# Sequence variants of a nanobody against a RelE/ParE family toxin

The target is a type II toxin-antitoxin system RelE/ParE family toxin from Eggerthellaceae.

Target sequence: MLAPLYRPRAAYDLESIVIYLGEVQKVPKSARKVYDSIVEAIDHLCKTPELGRPFADERLSHQGYRSWLVSPYRIFYSFNSENLIVWRIIHTRQDIDDFAFIDIDD

Starting nanobody (VHH), numbered sequentially: EVQLVESGGGLVQPGGSLRLSCAASGFNFENFAMSWVRQAPGKGLEWVATIFAFTGYPDYVDSVKGRFTISRDNAKKSLYLQMNSLRAEDTAVYYCAKGGGGAREGGIEYRGQGTLVTVSS

The two are predicted to dock like this:
């Protein structure tokens, strides 16, 4: 079972979702449920990291990047022998096929 | 392993105050939302408050707004609940929990043994 490692940008992504739902949309109960659903999905991936889809882009696939849908959000991650590394958590309407925009060096 | 140890409970009169503490270890405390949940005698778990890690954004159940304040100290890996203007209905075992308090399994699996708060004349 891998340990989750949230990169700083992924942590910011997750809490930005919570703040948007809680403060802008005024649905804080939904914000907490979304947070828990995403964290639960990441824990599930830590048990079975191969569940997420590899990228069709050969460069990203060779670097081991995968994604997992927790509608309407997508988790972008990779893993090694010890960690499941979470890079981004992005709303699917903002998913412009843009791993080129992932800041690997936080 | 995740360890959460609650303290600060006790017997207090209505209108009184208590401050609960939770010492956390075994995980990257500064990366996770933390919650207080409570269980009154013979009742199920009730979510009380959550504080998010990166922004410090807090949220409260309506019955405690204006009376309770959740806070955290990431350097000390500690979570706090300041409880003012306590009422008899606040009597419960209070648990510190890792997460947002919405996922039943996550909140229950990552909570401590609890600290008893009794509000009685």
């Amino acid at each position: 079972m891998l340990a989750p490692l949230y990169r700083p940008r992924a942590a910011y992504d997750l809490e930005s979702i919570v703040i948007y739902l809680g403060e802008v949309q005024k649905v804080p109960k939904s914000a907490r449920k979304v947070y828990d659903s995403i964290v639960e999905a990441i824990d599930h991936l830590c048990k079975t990291p191969e569940l997420g889809r590899p990228f069709a882009d050969e460069r990203l696939s060779h670097q081991g990047y995968r994604s997992w849908l927790v509608s309407p959000y997508r988790i972008f991650y990779s893993f090694n022998s010890e960690n499941l590394i979470v890079w981004r958590i992005i709303h699917t309407r903002q998913d412009i096929d843009d791993f080129a925009f992932i800041d690997i060096d936080d | 392993e995740v360890q959460l140890v609650e303290s600060g409970g006790g017997l207090v009169q209505p209108g009184g105050s208590l401050r609960l503490s939770c010492a956390a270890s075994g995980f990257n405390f500064e990366n996770f939302a933390m919650s207080w949940v409570r269980q009154a005698p013979g009742k199920g778990l009730e979510w009380v408050a959550t504080i998010f890690a990166f922004t410090g954004y807090p949220d409260y159940v309506d019955s405690v707004k204006g009376r309770f304040t959740i806070s955290r100290d990431n350097a000390k890996k500690s979570l706090y609940l300041q409880m003012n203007s306590l009422r008899a209905e606040d009597t419960a075992v209070y648990y510190c929990a890792k997460g947002g308090g919405g996922a039943r399994e996550g909140g229950i699996e990552y909570r401590g043994q609890g600290t008893l708060v009794t509000v009685s004349s």

All structures and changes in binding described here come from computation, not experiment.

## 1. N31->I, Y57->V and G101->N

Together, N31->I in CDR1, Y57->V in CDR2 and G101->N in CDR3 are expected to reduce affinity. In the starting binder, N31 grazes target Y35, Y57 lies against target I19 and E23, and the G101 backbone hydrogen-bonds to target D36. The variant cannot be placed reliably, and no single edit can be blamed. The start remains the parent sequence, which only a better design replaces.

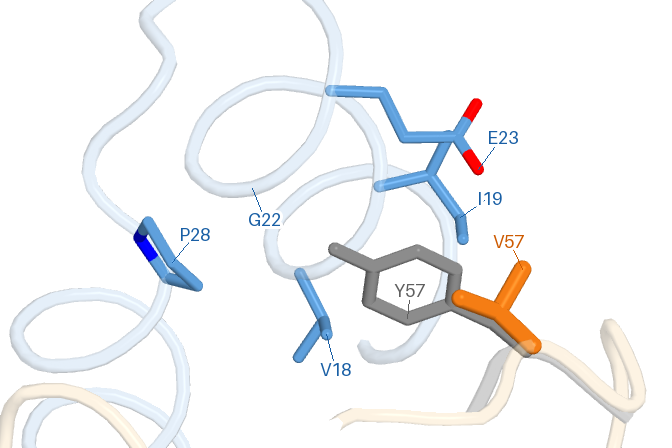
Y57->V overlaid on the parent pose near target I19 and E23, with the old side chain gray, the new one orange and target residues blue. Only one of the repeated predictions is pictured each time, with dashes for its possible hydrogen bonds; the text follows the consensus of the predictions, so the two can differ.

## 2. F54->K

With F54->K in CDR2, the nanobody is predicted to bind worse. Binder F54 rests against target E15 and hydrogen-bonds to it through the backbone. Lysine could in principle pair with that glutamate, but no dependable pose emerges, suggesting that the ring's flat surface matters more than a complementary charge.

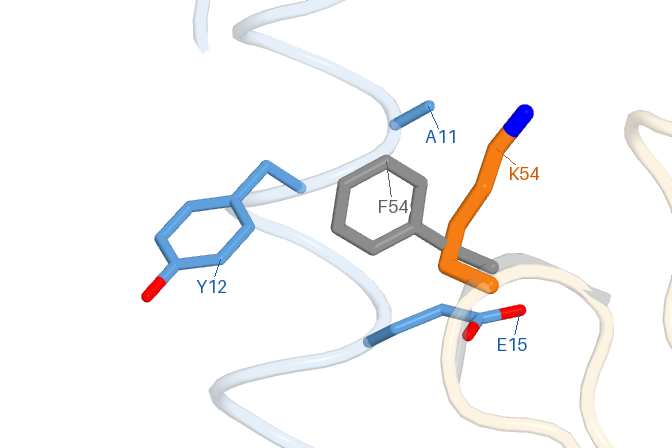
F54->K overlaid on the parent pose, beside target A11, Y12 and E15.

## 3. A33->G, F54->Y and P58->T

The design combining A33->G in CDR1 with F54->Y and P58->T in CDR2 is inferior by the score. It removes the methyl group lying against target Y35, adds a hydroxyl to the ring beside target E15, and replaces a proline with no lasting target contact. Glycine and the loss of proline may loosen the loops, although the new pose is too uncertain to tell.

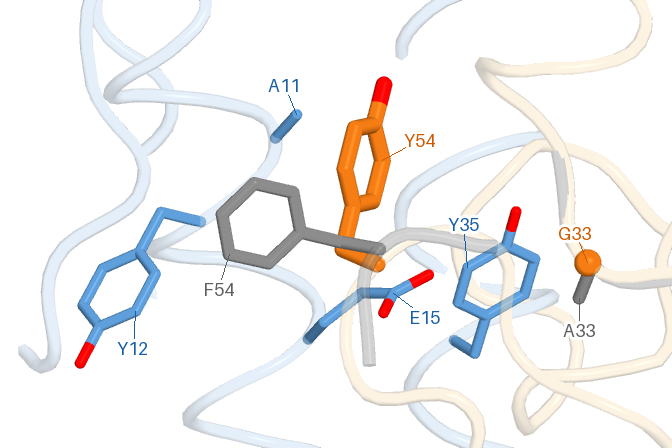
F54->Y and A33->G superimposed on the parent pose, with target E15 and Y35.

## 4. Y57->A

The CDR2 edit Y57->A is expected to give a weaker binder. Alanine lacks the ring that covers target I19 and E23, and the variant has no well-defined placement. A large side chain is probably needed to reach this part of the helix.

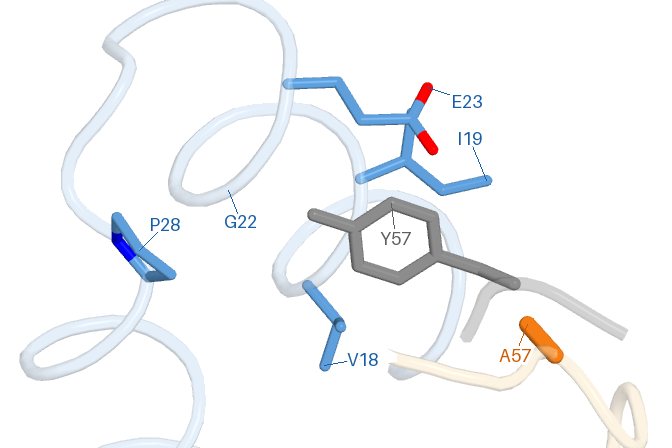
Y57->A near target I19, G22 and E23.

## 5. F52->L

After F52->L in CDR2, the modelled interface improves greatly. Phenylalanine contacts target V18 and Y35, whereas leucine settles against E15, V18 and I19 along one helix. The smaller, flexible side chain appears to fit this surface better, and the gain comes despite the loss of the salt bridge between binder D59 and target R32. This design becomes the parent sequence.

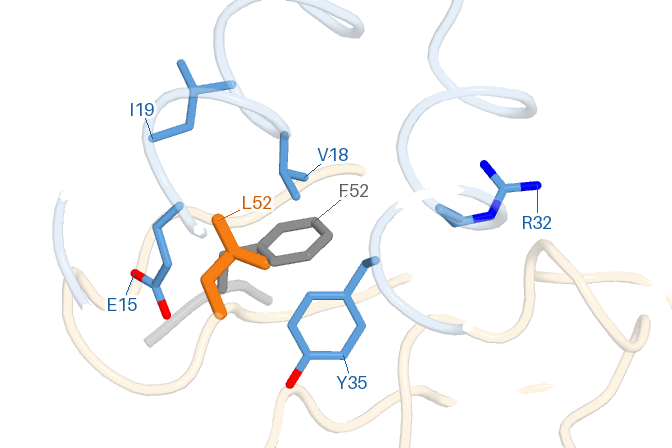
F52->L among target E15, V18, I19 and Y35.

## 6. G101->H

G101->H in CDR3 is expected to reduce affinity sharply. Glycine only brushes target R32 and D36, while histidine leans on R32 and forms a backbone hydrogen bond to D36. However, the pose shifts. Binder L52 exchanges target I19 for Y35, binder T55 reaches I19, and the D59 salt bridge returns, but binder F32 and F54 lose target V39 and Y6, respectively. Accommodating the ring seems to cost more than the new contacts repay.

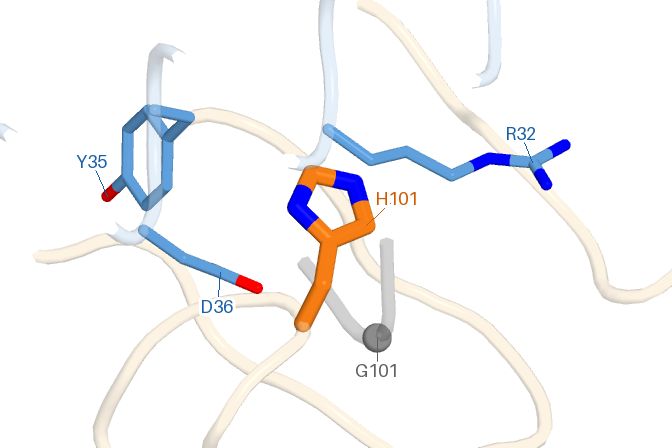
G101->H beside target R32, Y35 and D36.

## 7. A33->F

The CDR1 variant A33->F is predicted to bind far worse. Binder A33 sits against target Y35 and hydrogen-bonds to it through the backbone. So close an approach probably leaves no room for a phenyl ring, though the variant yields no reliable structure to confirm this.

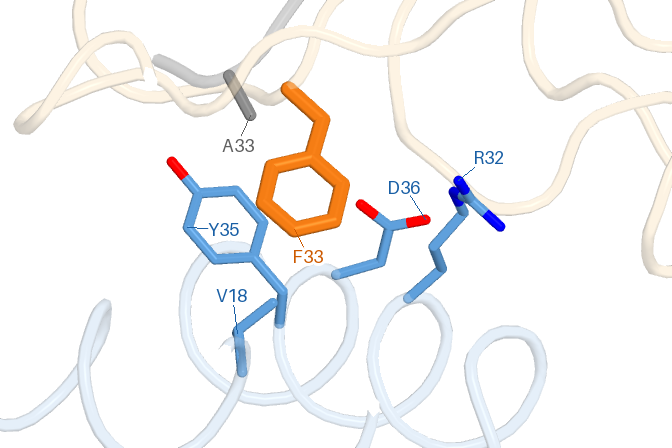
A33->F with target V18, R32, Y35 and D36.

## 8. L52->I, F54->T and E105->P

Combining L52->I and F54->T in CDR2 with E105->P in CDR3 gives a design far inferior by the score. In the parent sequence, L52 meets target E15, V18 and I19, F54 covers target Y6, A11 and E15, and E105 has no steady partner. Two neighbouring packing residues thus become beta-branched at once, but the unresolved pose leaves each edit's share unknown.

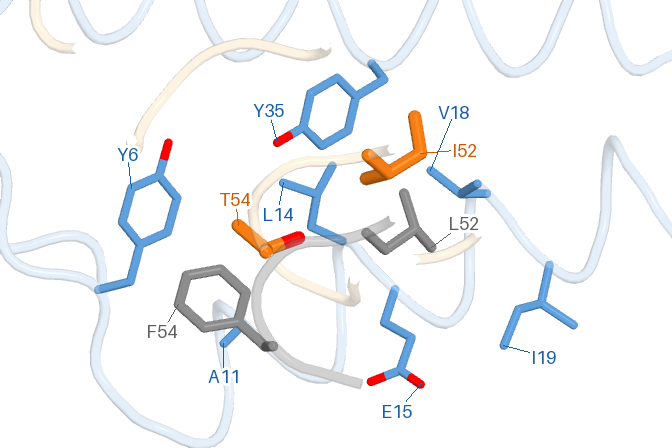
L52->I and F54->T near target Y6, A11, E15, V18 and I19.

## 9. L52->I

On its own, L52->I makes the modelled interface deteriorate severely. Isoleucine keeps target E15 but trades V18 and I19 for Y35, and the binder shifts. Its F32 gains target E40 and D43, and its T50 gains target R32, yet backbone hydrogen bonds disappear between binder A33 and target Y35, and between binder A53 and F54 and target E15. Because leucine and isoleucine are isomers, side-chain shape is the likely cause.

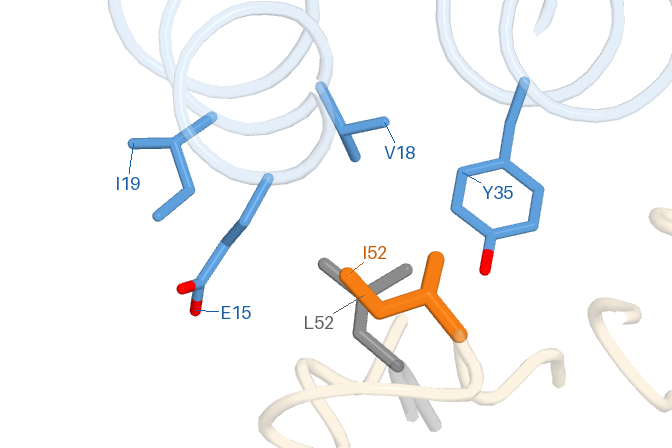
L52->I among target E15, V18, I19 and Y35.

## 10. F54->Y, A103->G and E105->R

A design carrying F54->Y in CDR2 with A103->G and E105->R in CDR3 is expected to be a much weaker binder. The ring facing target Y6 and A11 becomes more polar, and binder A103, which touches target D36 and bonds to it through the backbone, loses its methyl group. Position 105 has no persistent contact to lose. Without a trustworthy pose, the cause stays open.

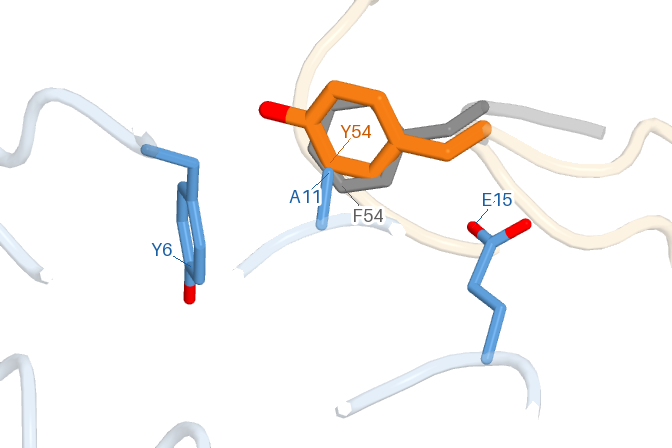
F54->Y overlaid on the parent pose, with target Y6, A11 and E15.

## 11. L52->F, Y57->K and R104->Y

The CDR2 edits L52->F and Y57->K, with R104->Y in CDR3, are expected to reduce affinity greatly. The first reverses the favourable edit of design 5. The second removes a tyrosine that lies on target I19 and hydrogen-bonds to E23, and the third removes the arginine paired with target E40. Each could contribute, and no replacement contacts can be assigned with confidence.

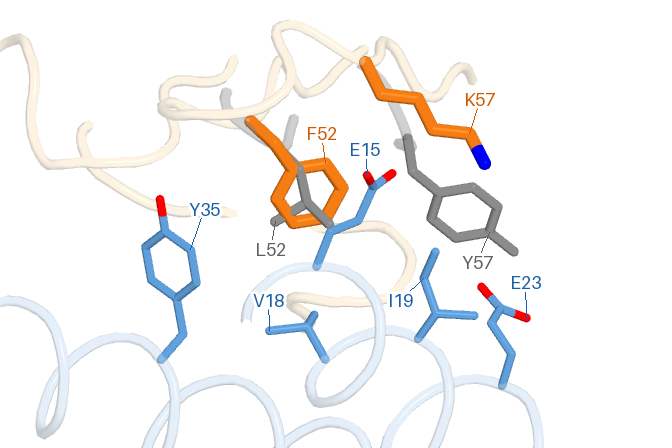
L52->F and Y57->K beside target V18, I19, E23 and Y35.

## 12. F54->D, Y57->G and G100->D

With F54->D and Y57->G in CDR2 and G100->D in CDR3, predicted binding is far worse. CDR2 loses the rings that meet target Y6 and I19, while new carboxylates occupy positions previously next to target E15 and D36. Lost packing and charge repulsion are plausible explanations, although the binding geometry is undetermined.

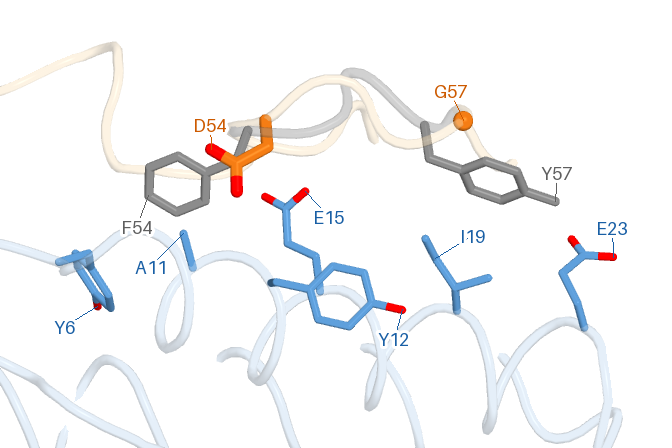
F54->D and Y57->G superimposed on the parent pose, near target Y6, E15, I19 and E23.

## 13. G100->R

The single CDR3 edit G100->R is markedly inferior by the score. The backbone of binder G100 hydrogen-bonds to target R32 and D36. Although arginine might pair with D36, the variant finds no convincing pose. Glycine may allow a close approach or a backbone conformation that larger residues cannot adopt.

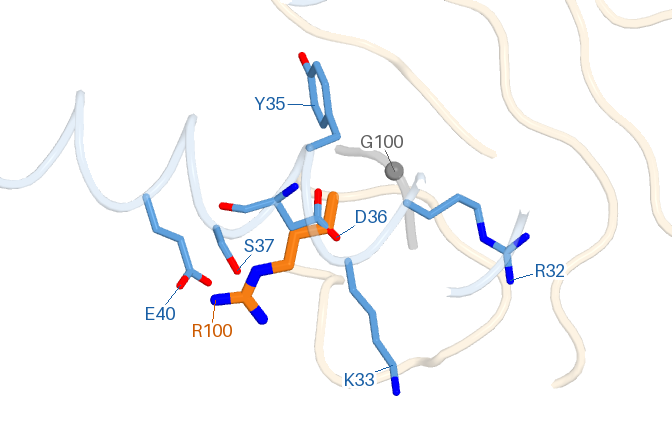
G100->R overlaid on the parent pose, among target R32, K33 and D36.

## 14. F32->Y, G101->A and E109->D

F32->Y in CDR1, together with G101->A and E109->D in CDR3, is expected to enhance affinity. Tyrosine retains the contact with target V39 and also reaches target D43, forming a hydrogen bond of the kind its hydroxyl permits. Binder A101 makes a backbone hydrogen bond to target D36, which glycine only skims in the parent sequence. Neither residue at 109 engages the target steadily. The contacts point to positions 32 and 101, but no edit is tested alone. All three pass into the new parent sequence.

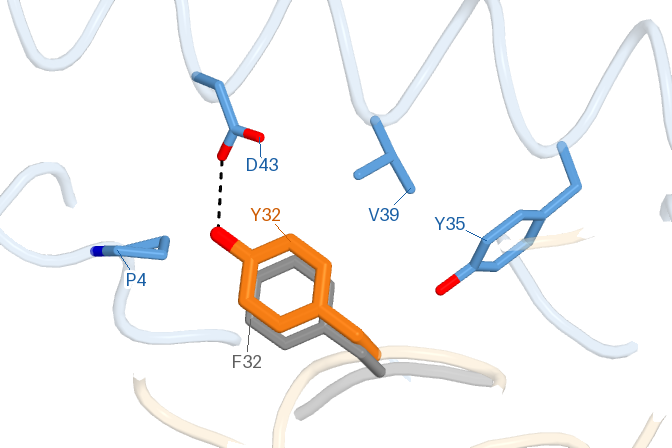
F32->Y with target P4, Y35, V39 and D43.

## 15. G100->D, G102->F and E105->A

Under the CDR3 edits G100->D, G102->F and E105->A, the modelled interface deteriorates sharply. Both glycines bond to target D36 through their backbones, so an added acid and a bulky ring may disturb the loop's approach to that carboxylate. This remains an inference, as the variant's placement is unreliable.

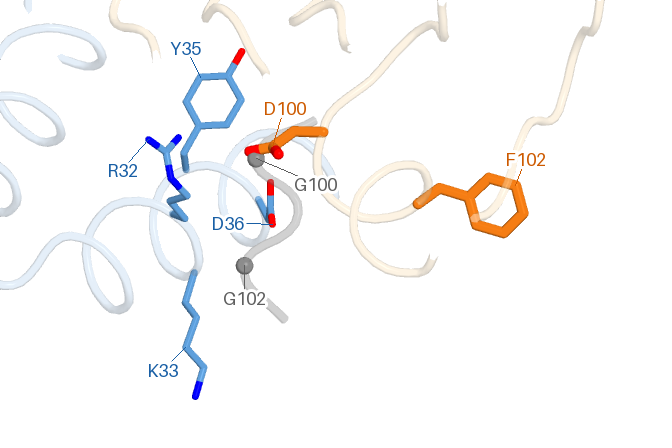
G100->D and G102->F near target R32, K33 and D36.

## 16. N31->W, A33->Q and G102->Q

The design with N31->W and A33->Q in CDR1 and G102->Q in CDR3 is predicted to bind much worse. Binder N31 hydrogen-bonds to the backbone of target P4 and touches Y6, while binder A33 and G102 hold target Y35 and D36, respectively. Every replacement is larger, so crowding is plausible, but no clear pose shows where.

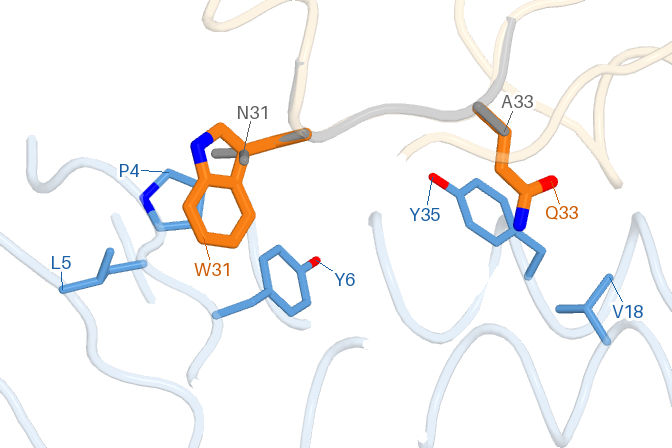
N31->W and A33->Q overlaid on the parent pose, with target P4, Y6 and Y35.

## 17. G102->R

G102->R in CDR3 is expected to produce a far weaker binder. In place of glycine's backbone hydrogen bond to target D36, arginine lies against D36 and forms a salt bridge with target E40. Binder D59 also regains target R32, while binder G100 loses its backbone bond to that residue. The loop's backbone bonds appear to be worth more than these salt bridges, perhaps because water competes well for exposed charges.

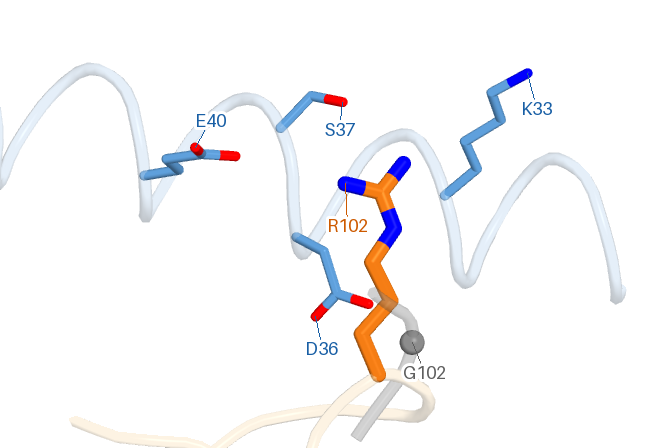
G102->R near target D36 and E40, with the parent binder laid onto the new pose.

## 18. A33->K, D59->I and A101->G

Introducing A33->K, D59->I and A101->G, one in each CDR, leaves the design far inferior by the score. Isoleucine removes a negative charge close to target E23, which might otherwise help. However, lysine brings length and charge to the position against target Y35, and glycine may loosen the backbone bond to target D36. The pose is uncertain, and these effects cannot be separated.

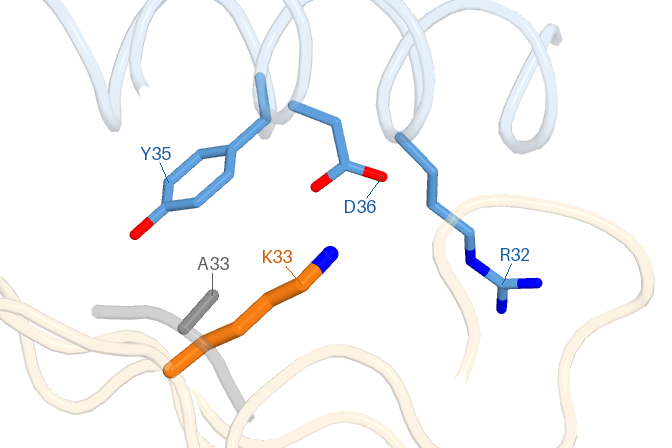
A33->K beside target R32, Y35 and D36.

## 19. F54->Y

By itself, F54->Y in CDR2 is expected to reduce affinity greatly, so the parent sequence is retained. Phenylalanine fits against target Y6, A11 and E15, whereas the tyrosine variant cannot be positioned reliably. The site may lack either space or a partner for the hydroxyl, which could also contribute to the outcomes of designs 3 and 10.

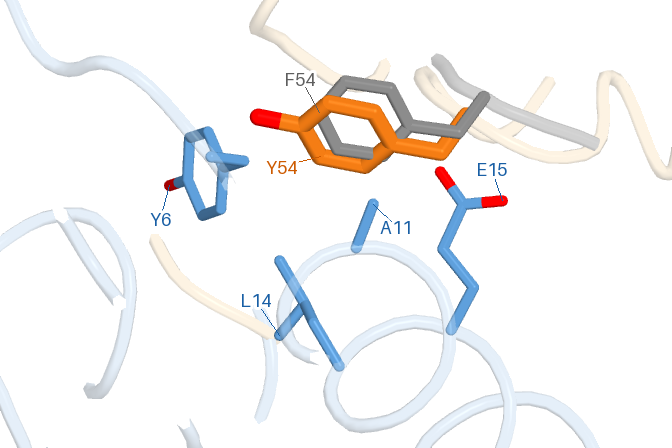
F54->Y superimposed on the parent pose, among target Y6, A11, L14 and E15.

## The best design and the target's preferences

Design 14 ranks highest and is predicted to bind far better than the start, with a confidently modelled interface. It carries F32->Y, F52->L, G101->A and E109->D.

Final sequence: EVQLVESGGGLVQPGGSLRLSCAASGFNFENYAMSWVRQAPGKGLEWVATILAFTGYPDYVDSVKGRFTISRDNAKKSLYLQMNSLRAEDTAVYYCAKGGAGAREGGIDYRGQGTLVTVSS

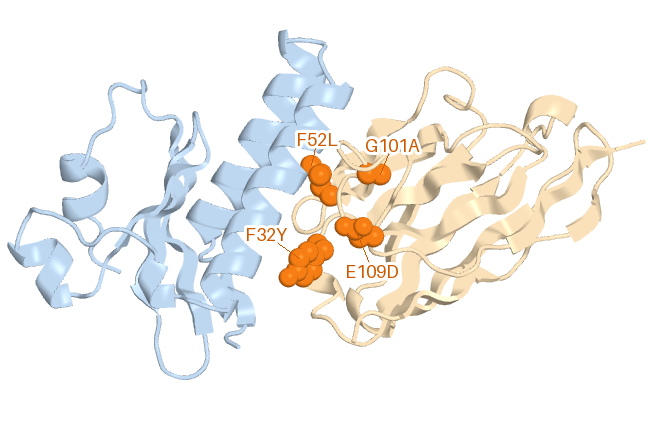
The final complex, with the target pale blue, the binder pale orange and side chains that differ from the start as orange spheres.

The predictions favour a CDR2 shaped closely to the target helix running from A11 to E23. Leucine at binder position 52 is strongly preferred to phenylalanine or isoleucine, phenylalanine at 54 to tyrosine or lysine, and tyrosine at 57 to alanine. Alongside this packing, the backbone of binder residues 53 to 55 hydrogen-bonds to target E15.

Against target R32, Y35 and D36, they favour small binder residues that let the backbone make the hydrogen bonds: alanine at 33, glycine at 100 and 102, and alanine or glycine at 101. In CDR1, N31 reaches target P4 and Y6, and Y32 spans target V39 and D43, although support for both comes only from combined edits.

The changes to avoid, according to the predictions, are added bulk at binder positions 33 and 100 to 102, beta-branching at 52, polar replacements at 54 and removal of the ring at 57. An extra salt bridge is not expected to compensate for disturbed packing or lost backbone hydrogen bonds.